# Mutating an antibody Fv against a bacterial phospholipid-binding protein

Our target was a bacterial PBP family phospholipid-binding protein.

Target sequence: MKYPLLLATLLALPLSAQAERFVLESNALSNGKTLSQAQVFNGFGCHGDNQSPQLSWHGAPANTRSFAVTVYDPDAPTGSGWWHWTVFDLPADTQALAAGAGNPGGALPTGAHQGRTDFGTQGFGGACPPVGDKPHRYQFTVWALDVDKLGVDENASGAMVGFFLRAHALASTSITARYGR

Starting Fv, with heavy (HC) and light (LC) chains each numbered sequentially: VH: EVQLVESGGGLVQPGGSLRLSCAASGFTFSDFAMNWVRQAPGKGLEWVGEIKGELYSYTTHYAESVKGRFTISRDDSKNSLYLQMNSLKTEDTAVYYCARAFAGGGGDEDSDERKDPWGQGTTVTVSS VL: DIVMTQTPLSLSVTPGQPASISCKSSQSLLDKDGFQDLNWVLQKPGQSPQRLIYEVSNRASGVPDRFSGSGSGTDFTLKISRVEAEDVGVYYCMQDYTLITFGQGTKLEIK

Co-folded model of the target and the binder:
């Protein structure tokens, strides 16, 4: 009689062990869609609002120690793309960034840092591809990391940040949008 | 107003050569990839080839049907696109359009130039 | 080369009625970032071609909302919810994922 109870317990457990998928969402971005003027740069001939988008994520690996966010254009004709935003050292309990978090006066979690964009400044720089190009891709990526601190400072280039992200990434997930002018 | 005007079409014998021109105005020509597209009588559109802008080192690409016989070039100082056609065949008979690259399509107000203008075309007839 | 196949090749529609055009690509147009470079182009009688739809479902500037595009992978559709006399012409699907290729065209006529 006592042996049948152990079999019922085994049938209930396997489904709860599945990790949910790591997902990035935004109220401002749609995967496969065009950026609005909100995320377009203000400068270099562009007239956008230069606002960093609202981002939220869930389903990160349980052993995540910090997060990072990057915005990268692989289509820029520079030999190394164009890094529009890097944010790192986001605490492990971070699940979202408000709209404008990457702008002056924006609300980032305590301890978070922003690297130098290819515009030459820290913080979010919106899309401004060359006129006449096929629309460029803008990859908004959240990175779940196995370290508390990435080990770079706020002068790190996008490529430098990207190198350390790949060294410490447990997972990443992206929304890719396009913009052309 | 963006405008593209093709010229240089005419009657030519098989095996002959012809050079088409496209004059561009109303936009910064050097920024854009340019295309040639043709339409044989009673047929659909066929892409002929492209030439990229200066940022992409003027790289060219061609449809297989014309590769090795046609050459696309541009002169950004004259806002001009060219198609040199050699070893012409009767199946090259068509109206030839120049077209700006499919730029834009990605934004709101900044994309008002996203209309993909085509010229009115120039007719090439390859006949003996 | 990516081959684009349209059906039907000819379409006769009573004004005010819907129309639908199918386009099939010989390989998936879905790239690794989720983009599908599938366009619809209209050539009205005596005019140069103009783009109606880009990236499957986005209307070009000035295109009425009665035009809609849909599809994924290899199968794409252009719909006109209510055909008007000004909609006559030849409709092409066109991919610019790998170089550029056009479908055969669909001639739309008014009954």
């Amino acid at each position: 009689m006592k042996y049948p109870l152990l079999l019922a317990t085994l049938l209930a457990l396997p489904l709860s062990a599945q990790a949910e998928r790591f997902v990035l969402e935004s109220n401002a971005l749609s995967n496969g869609k065009t950026l609005s003027q909100a995320q377009v740069f203000n400068g270099f001939g562009c007239h956008g609002d230069n606002q960093s988008p609202q981002l939220s994520w869930h389903g990160a690996p349980a052993n995540t120690r910090s997060f990072a966010v990057t915005v990268y254009d692989p289509d820029a004709p520079t030999g190394s793309g164009w890094w529009h935003w890097t944010v790192f050292d986001l605490p492990a309990d971070t699940q979202a960034l408000a709209a404008g978090a990457g702008n002056p006066g924006g609300a980032l979690p305590t301890g978070a840092h922003q690297g130098r964009t290819d515009f030459g400044t820290q913080g979010f720089g919106g899309a401004c591809p060359p006129v006449g190009d096929k629309p460029h891709r803008y990859q908004f990526t959240v990175w779940a990391l196995d370290v508390d601190k990435l080990g770079v400072d706020e002068n790190a280039s996008g490529a430098m940040v990207g190198f350390f992200l790949r060294a410490h990434a447990l997972a990443s997930t992206s929304i890719t949008a396009r913009y052309g002018r | 107003e963006v405008q593209l005007v093709e010229s240089g079409g005419g009657l030519v014998q098989p095996g002959g050569s012809l050079r088409l021109s496209c004059a561009a105005s109303g936009f910064t020509f050097s920024d854009f990839a340019m295309n040639w597209v043709r339409q044989a009588p009673g047929k659909g559109l066929e892409w002929v080839g492209e030439i990229k802008g200066e940022l992409y080192s003027y790289t060219t690409h061609y449809a297989e049907s014309v590769k090795g016989r046609f050459t696309i070039s541009r002169d950004d100082s004259k806002n001009s696109l060219y198609l040199q056609m050699n070893s012409l065949k009767t199946e090259d008979t068509a109206v030839y359009y120049c077209a700006r690259a499919f730029a834009g399509g990605g934004g709101d107000e900044d994309s008002d130039e996203r209309k993909d203008p085509w010229g009115q075309g120039t007719t090439v007839t390859v006949s003996s | 080369d990516i081959v684009m196949t349209q059906t039907p090749l000819s379409l006769s529609v009573t004004p005010g009625q819907p129309a639908s055009i199918s386009c099939k690509s010989s390989q998936s147009l879905l790239d690794k970032d989720g983009f599908q470079d599938l366009n619809w182009v209209l050539q009205k009688p005596g005019q140069s071609p103009q783009r109606l739809i880009y990236e499957v479902s986005n209307r070009a500037s000035g295109v009425p909302d009665r035009f809609s595009g849909s599809g994924s992978g290899t199968d794409f559709t252009l719909k006109i919810s209510r055909v008007e006399a000004e909609d006559v012409g030849v409709y092409y699907c066109m991919q610019d994922y790998t170089l550029i290729t056009f479908g055969q065209g669909t001639k739309l006529e008014i009954k």

All the structures and effects that follow were computed, not measured by experiment.

## 1. LC F35→W

LC F35→W was likely a setback for binding. In CDR-L1, the phenylalanine had rested against target G32, R137, T176, A177 and R178. With tryptophan, the binder could not be placed reliably, so we could only suspect that the larger ring did not fit. The starting Fv remained our working design.

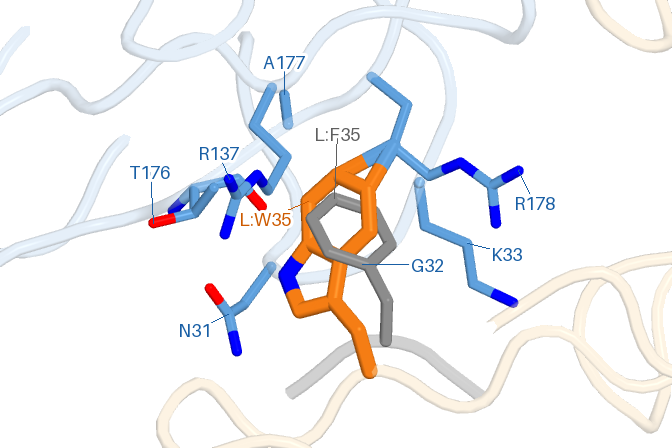
LC F35→W, with the old side chain in gray, the new one in orange, and target residues including G32, R137 and R178 in blue. In every panel, a dashed line is a polar contact in that particular model; some don't hold up in repeat predictions, and the text doesn't count them.

## 2. HC G53→K and LC A60→L

Relative to the working design, HC G53→K with LC A60→L was predicted to strengthen the association. The CDR-H2 glycine had made no lasting contact, whereas lysine formed a salt bridge with target D133 and a hydrogen bond to the target V131 backbone. HC F32 lost its contact with that valine. LC position 60, in CDR-L2, engaged the target neither before nor after, so lysine was the likelier contributor, though it was not tested alone. Both mutations were carried forward.

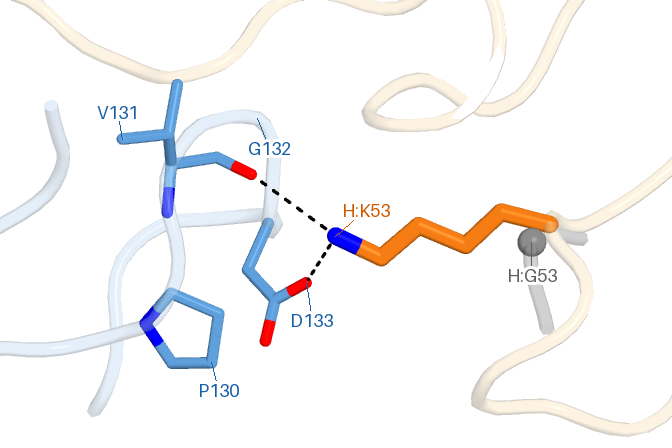
HC G53→K beside target P130, V131, G132 and D133.

## 3. HC A103→P

In the model, HC A103→P left the binder about as sticky toward the target as before. This CDR-H3 alanine had leaned on target G132, and proline only grazed target G132, D133 and P135. Loosening that small contact apparently cost little. Alanine stayed.

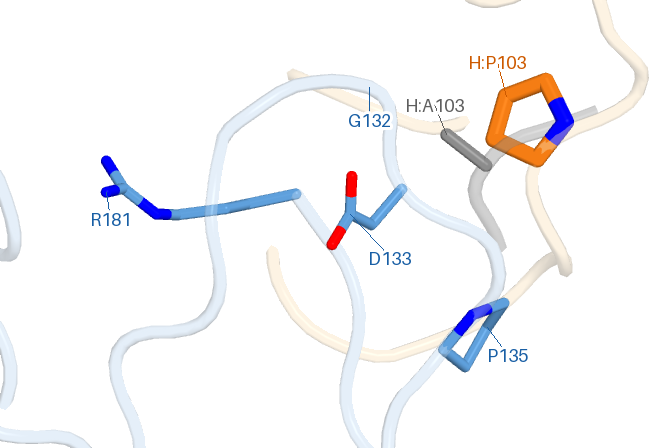
HC A103→P near target G132, D133 and P135.

## 4. HC L55→D and LC D33→P

HC L55→D with LC D33→P was likely a major setback. The CDR-H2 leucine had covered target P77 and P130, while the CDR-L1 aspartate had touched target T176 and formed a salt bridge with target R137. The mutant gave no trustworthy bound structure. Putting charge on a nonpolar patch could have hurt, as could replacing a paired acid with rigid proline, but we could not separate the two. Neither was kept.

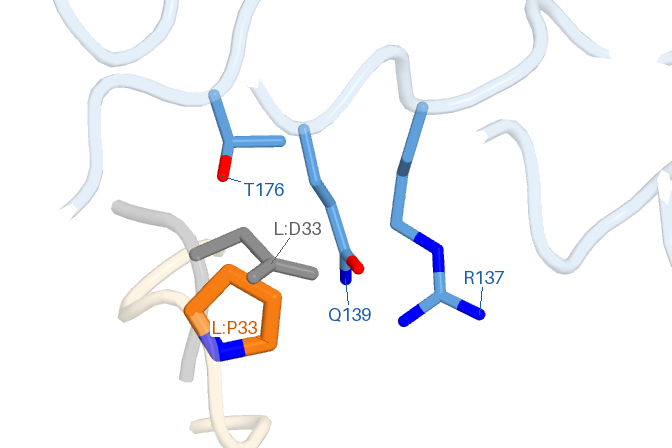
LC D33→P with target R137, Q139 and T176.

## 5. LC G34→E

Compared with the working design, LC G34→E did not appreciably alter the predicted association. The CDR-L1 glycine had no regular partner, and glutamate merely brushed target N31, forming no salt bridge. Glycine was retained.

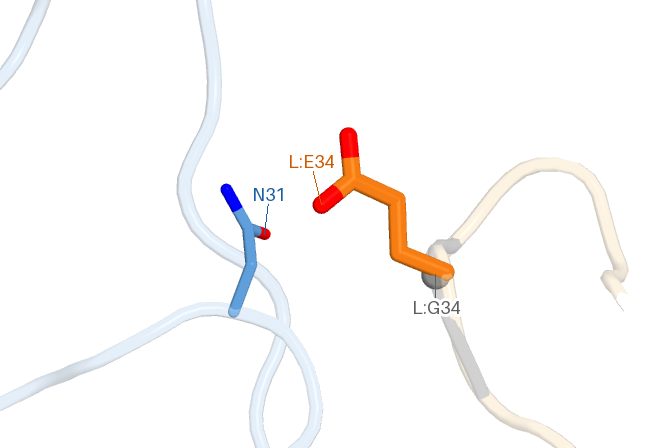
LC G34→E next to target N31.

## 6. HC G106→N and LC F35→N

HC G106→N with LC F35→N rendered the modelled binder less sticky. In CDR-H3, HC position 106 traded glancing contacts with target T34, Y179 and G180 for packing against target P135. LC N35 kept only target T176 from the ring's broad footprint.

Around them, LC D31 gained a salt bridge to target R137, and LC E55 and LC N58 reached target G32, but HC A103 and LC D33 lost packing. The missing ring was a plausible cause, though not an isolated one. Both mutations were dropped.

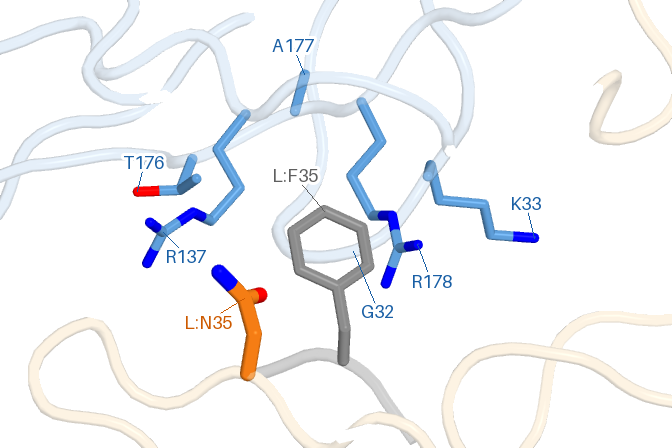
LC F35→N among target G32, R137, T176 and R178.

## 7. HC Y56→E and HC G104→T

HC Y56→E with HC G104→T was predicted to be a severe setback. The CDR-H2 tyrosine had lain against target P77 and D133, hydrogen bonding to the latter. Glutamate held on to neither, perhaps repelled by the aspartate.

In CDR-H3, HC position 104 went from skimming target P135 to a hydrogen bond between its backbone and that of target G180. Among other shifts, LC D96 lost its backbone hydrogen bond with target K134. Suspicion fell on the lost tyrosine, without proof, and the working design stood.

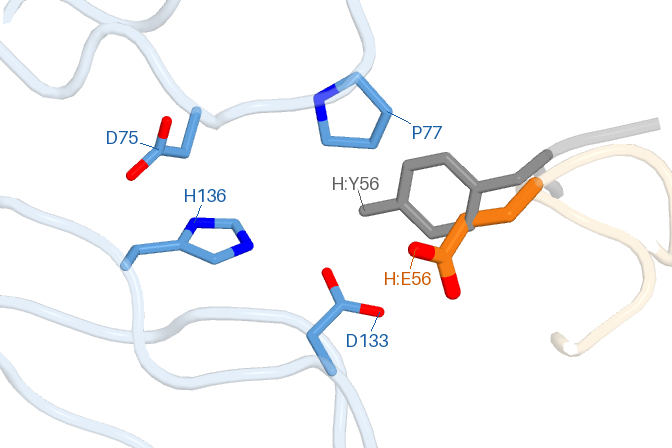
HC Y56→E with target D75, P77, D133 and H136.

## 8. LC D37→W

Relative to the working design, LC D37→W weakened the computed association. This CDR-L1 aspartate had formed salt bridges with target K134 and R178, while tryptophan simply lay against the lysine. Bulk seemed a poor substitute for negative charge in such a basic spot, and aspartate stayed.

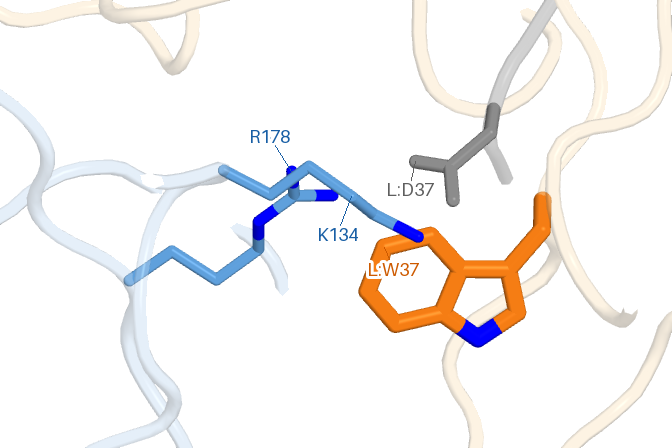
LC D37→W beside target K134 and R178.

## 9. LC F35→Y

In the prediction, LC F35→Y made the binder neither noticeably more nor less sticky. Tyrosine preserved most of the ring's packing and added hydrogen bonds to the backbone of target T176 and R178. Those bonds may only have repaid the cost of taking the hydroxyl out of water. Phenylalanine remained.

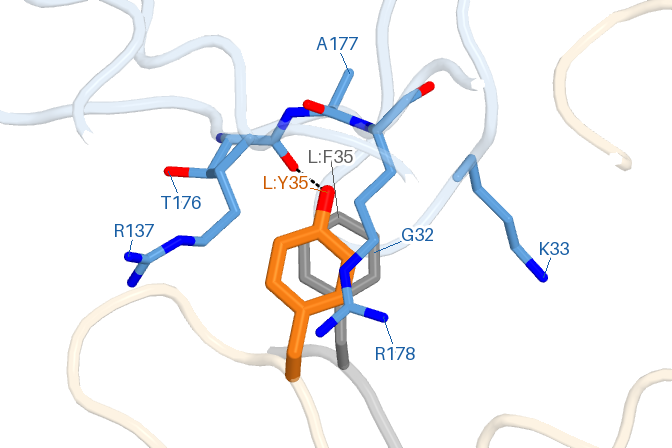
LC F35→Y among target G32, R137, T176 and R178.

## 10. LC E55→L

LC E55→L was likely a wash. At this CDR-L2 position, leucine still pressed against target R178 but gave up glutamate's salt bridge. LC D31 picked up a bridge to the same arginine, which may have compensated. The mutation was not kept.

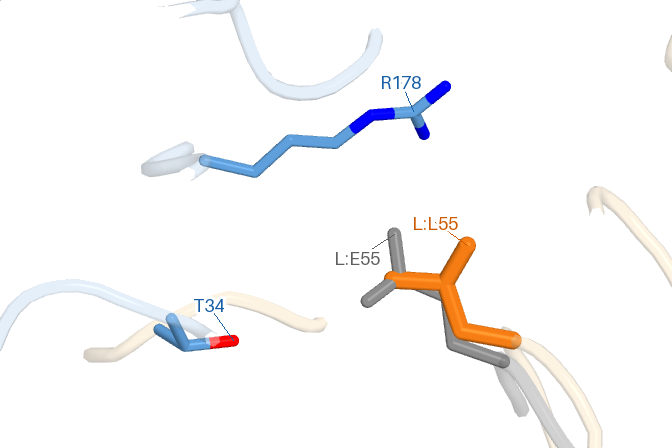
LC E55→L near target T34 and R178.

## 11. HC K53→R

Set against the working design, HC K53→R was predicted to weaken the association. Like lysine, arginine hydrogen bonded to the target V131 backbone and paired with target D133, so the contacts did not explain the difference. Lysine kept its place.

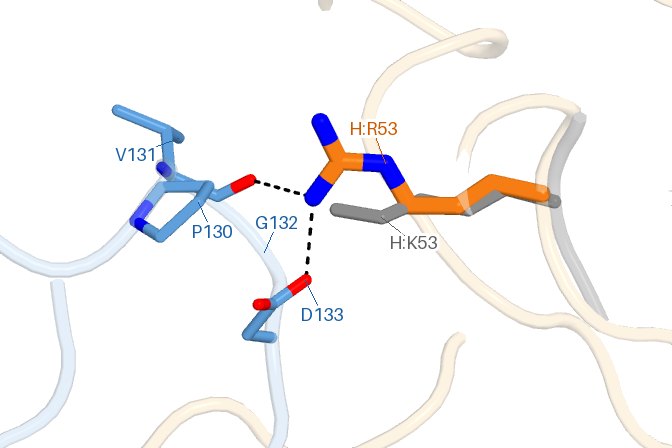
HC K53→R beside target V131, G132 and D133.

## 12. HC A103→V and HC G107→E

Together, HC A103→V and HC G107→E left the binder's modelled stickiness about the same. Valine sat against target G132, as alanine had. Further along CDR-H3, position 107 exchanged faint contacts with target Q37, Y179 and G180 for faint ones with target S36 and Q37. LC D31 gained a salt bridge to target R178, while LC D33 lost packing against target R137. The pair was set aside.

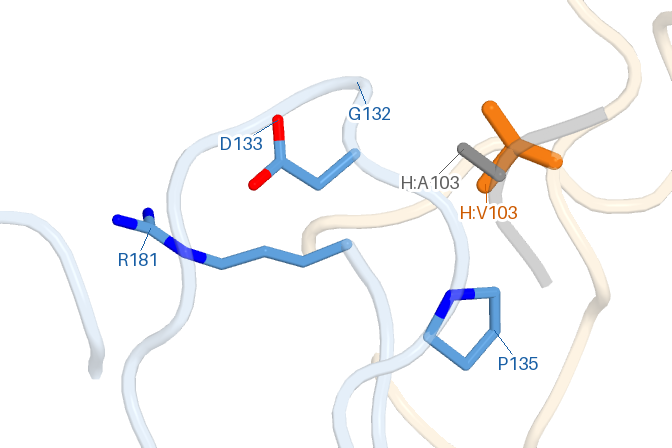
HC A103→V near target G132, D133, P135 and R181.

## 13. LC N58→K

LC N58→K was likely an improvement. In the working design, this CDR-L2 asparagine had no persistent contact, whereas lysine hydrogen bonded to the backbone of target G32. Its longer, flexible side chain presumably reached that loop more easily. The mutation joined the working design.

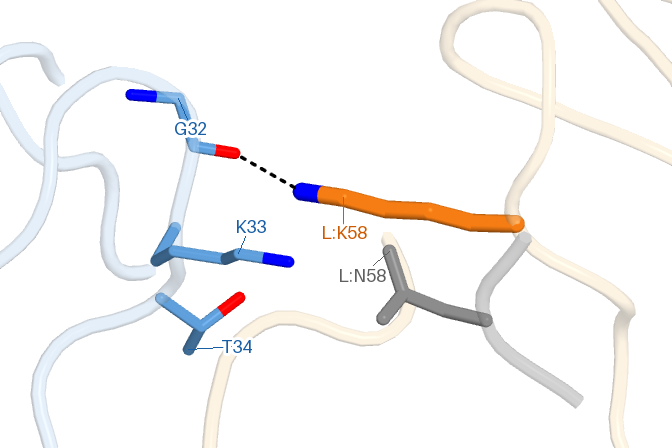
LC N58→K with target G32, K33 and T34.

## 14. HC A103→V

Relative to the updated working design, HC A103→V alone strengthened the predicted association. Where alanine had met only target G132, valine extended across target G132, D133 and K134. HC R114 also settled against target G180 and R181, hydrogen bonding to the latter's backbone.

Why the difference from mutant 12? Here LC K58 was present and HC E107 was absent, and either could have mattered. Valine was carried forward.

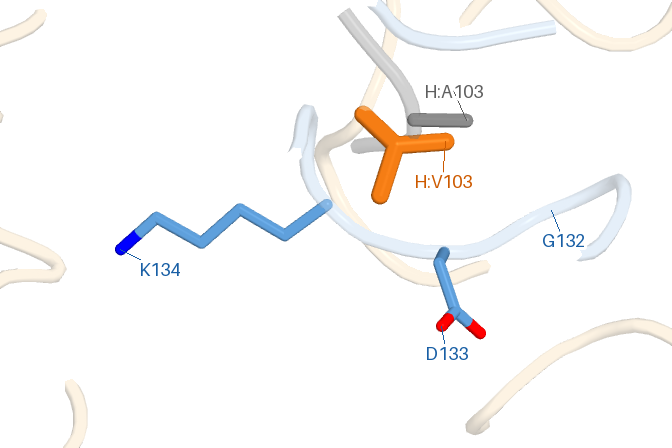
HC A103→V beside target G132, D133 and K134.

## 15. LC K58→N

In the model, the reversal LC K58→N rendered the binder far less sticky. The hydrogen bond to target G32 disappeared, and the effect reached the other chain: HC V103 lost target D133 and K134, and HC R114 lost target G180, although HC G105 gained a backbone hydrogen bond with target T34. This suggested that the lysine helped hold an arrangement in which valine could pack fully. Lysine was retained.

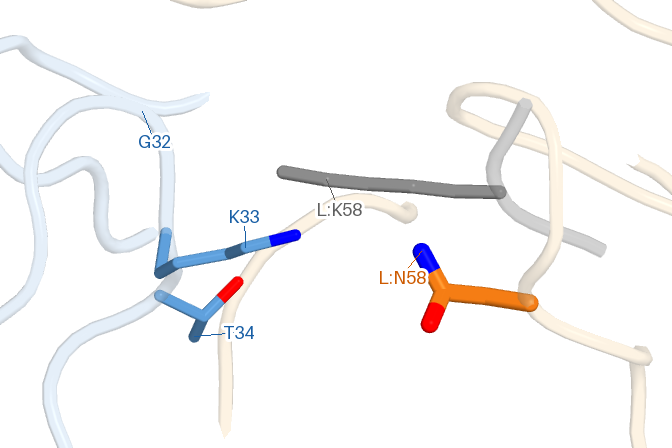
LC K58→N with target G32, K33 and T34.

## What the target wanted from a binder

Mutant 14 was the best overall, and it was predicted to bind far better than the start. It carried HC G53→K, HC A103→V, LC N58→K and LC A60→L.

Its sequence: VH: EVQLVESGGGLVQPGGSLRLSCAASGFTFSDFAMNWVRQAPGKGLEWVGEIKKELYSYTTHYAESVKGRFTISRDDSKNSLYLQMNSLKTEDTAVYYCARAFVGGGGDEDSDERKDPWGQGTTVTVSS VL: DIVMTQTPLSLSVTPGQPASISCKSSQSLLDKDGFQDLNWVLQKPGQSPQRLIYEVSKRLSGVPDRFSGSGSGTDFTLKISRVEAEDVGVYYCMQDYTLITFGQGTKLEIK

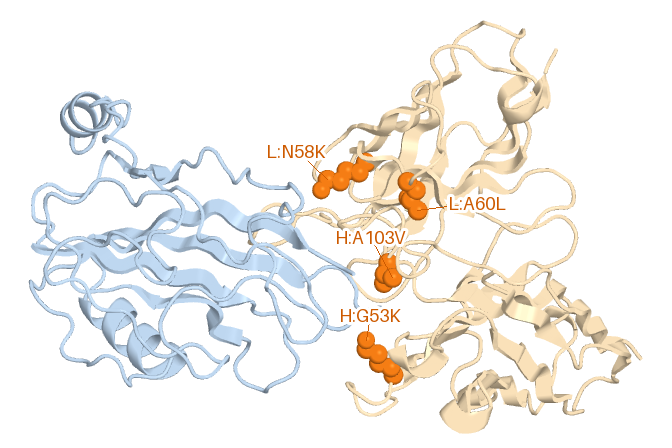
The final complex, with the target in pale blue, the binder in pale orange, and side chains that differ from the start as orange spheres.

So what did the predictions favor? Facing target K134, R137 and R178, they favored acids, most clearly LC D37 and probably LC D33, while the charge of LC E55 was dispensable. LC position 35 suited a single aromatic ring, either phenylalanine or tyrosine. LC position 58 called for lysine, reaching the backbone of target G32.

Around target P77 and the target loop from P130 to K134, they favored lysine over arginine at HC position 53, and valine at HC position 103 when LC K58 was present. Nonpolar HC L55 and aromatic HC Y56 looked worth preserving, though that evidence came from paired mutations.

The predictions argued against tryptophan at LC 35 or 37 and against returning LC 58 to asparagine. Less certainly, they disfavored acids at HC 55 or 56, proline at LC 33 and asparagine at LC 35.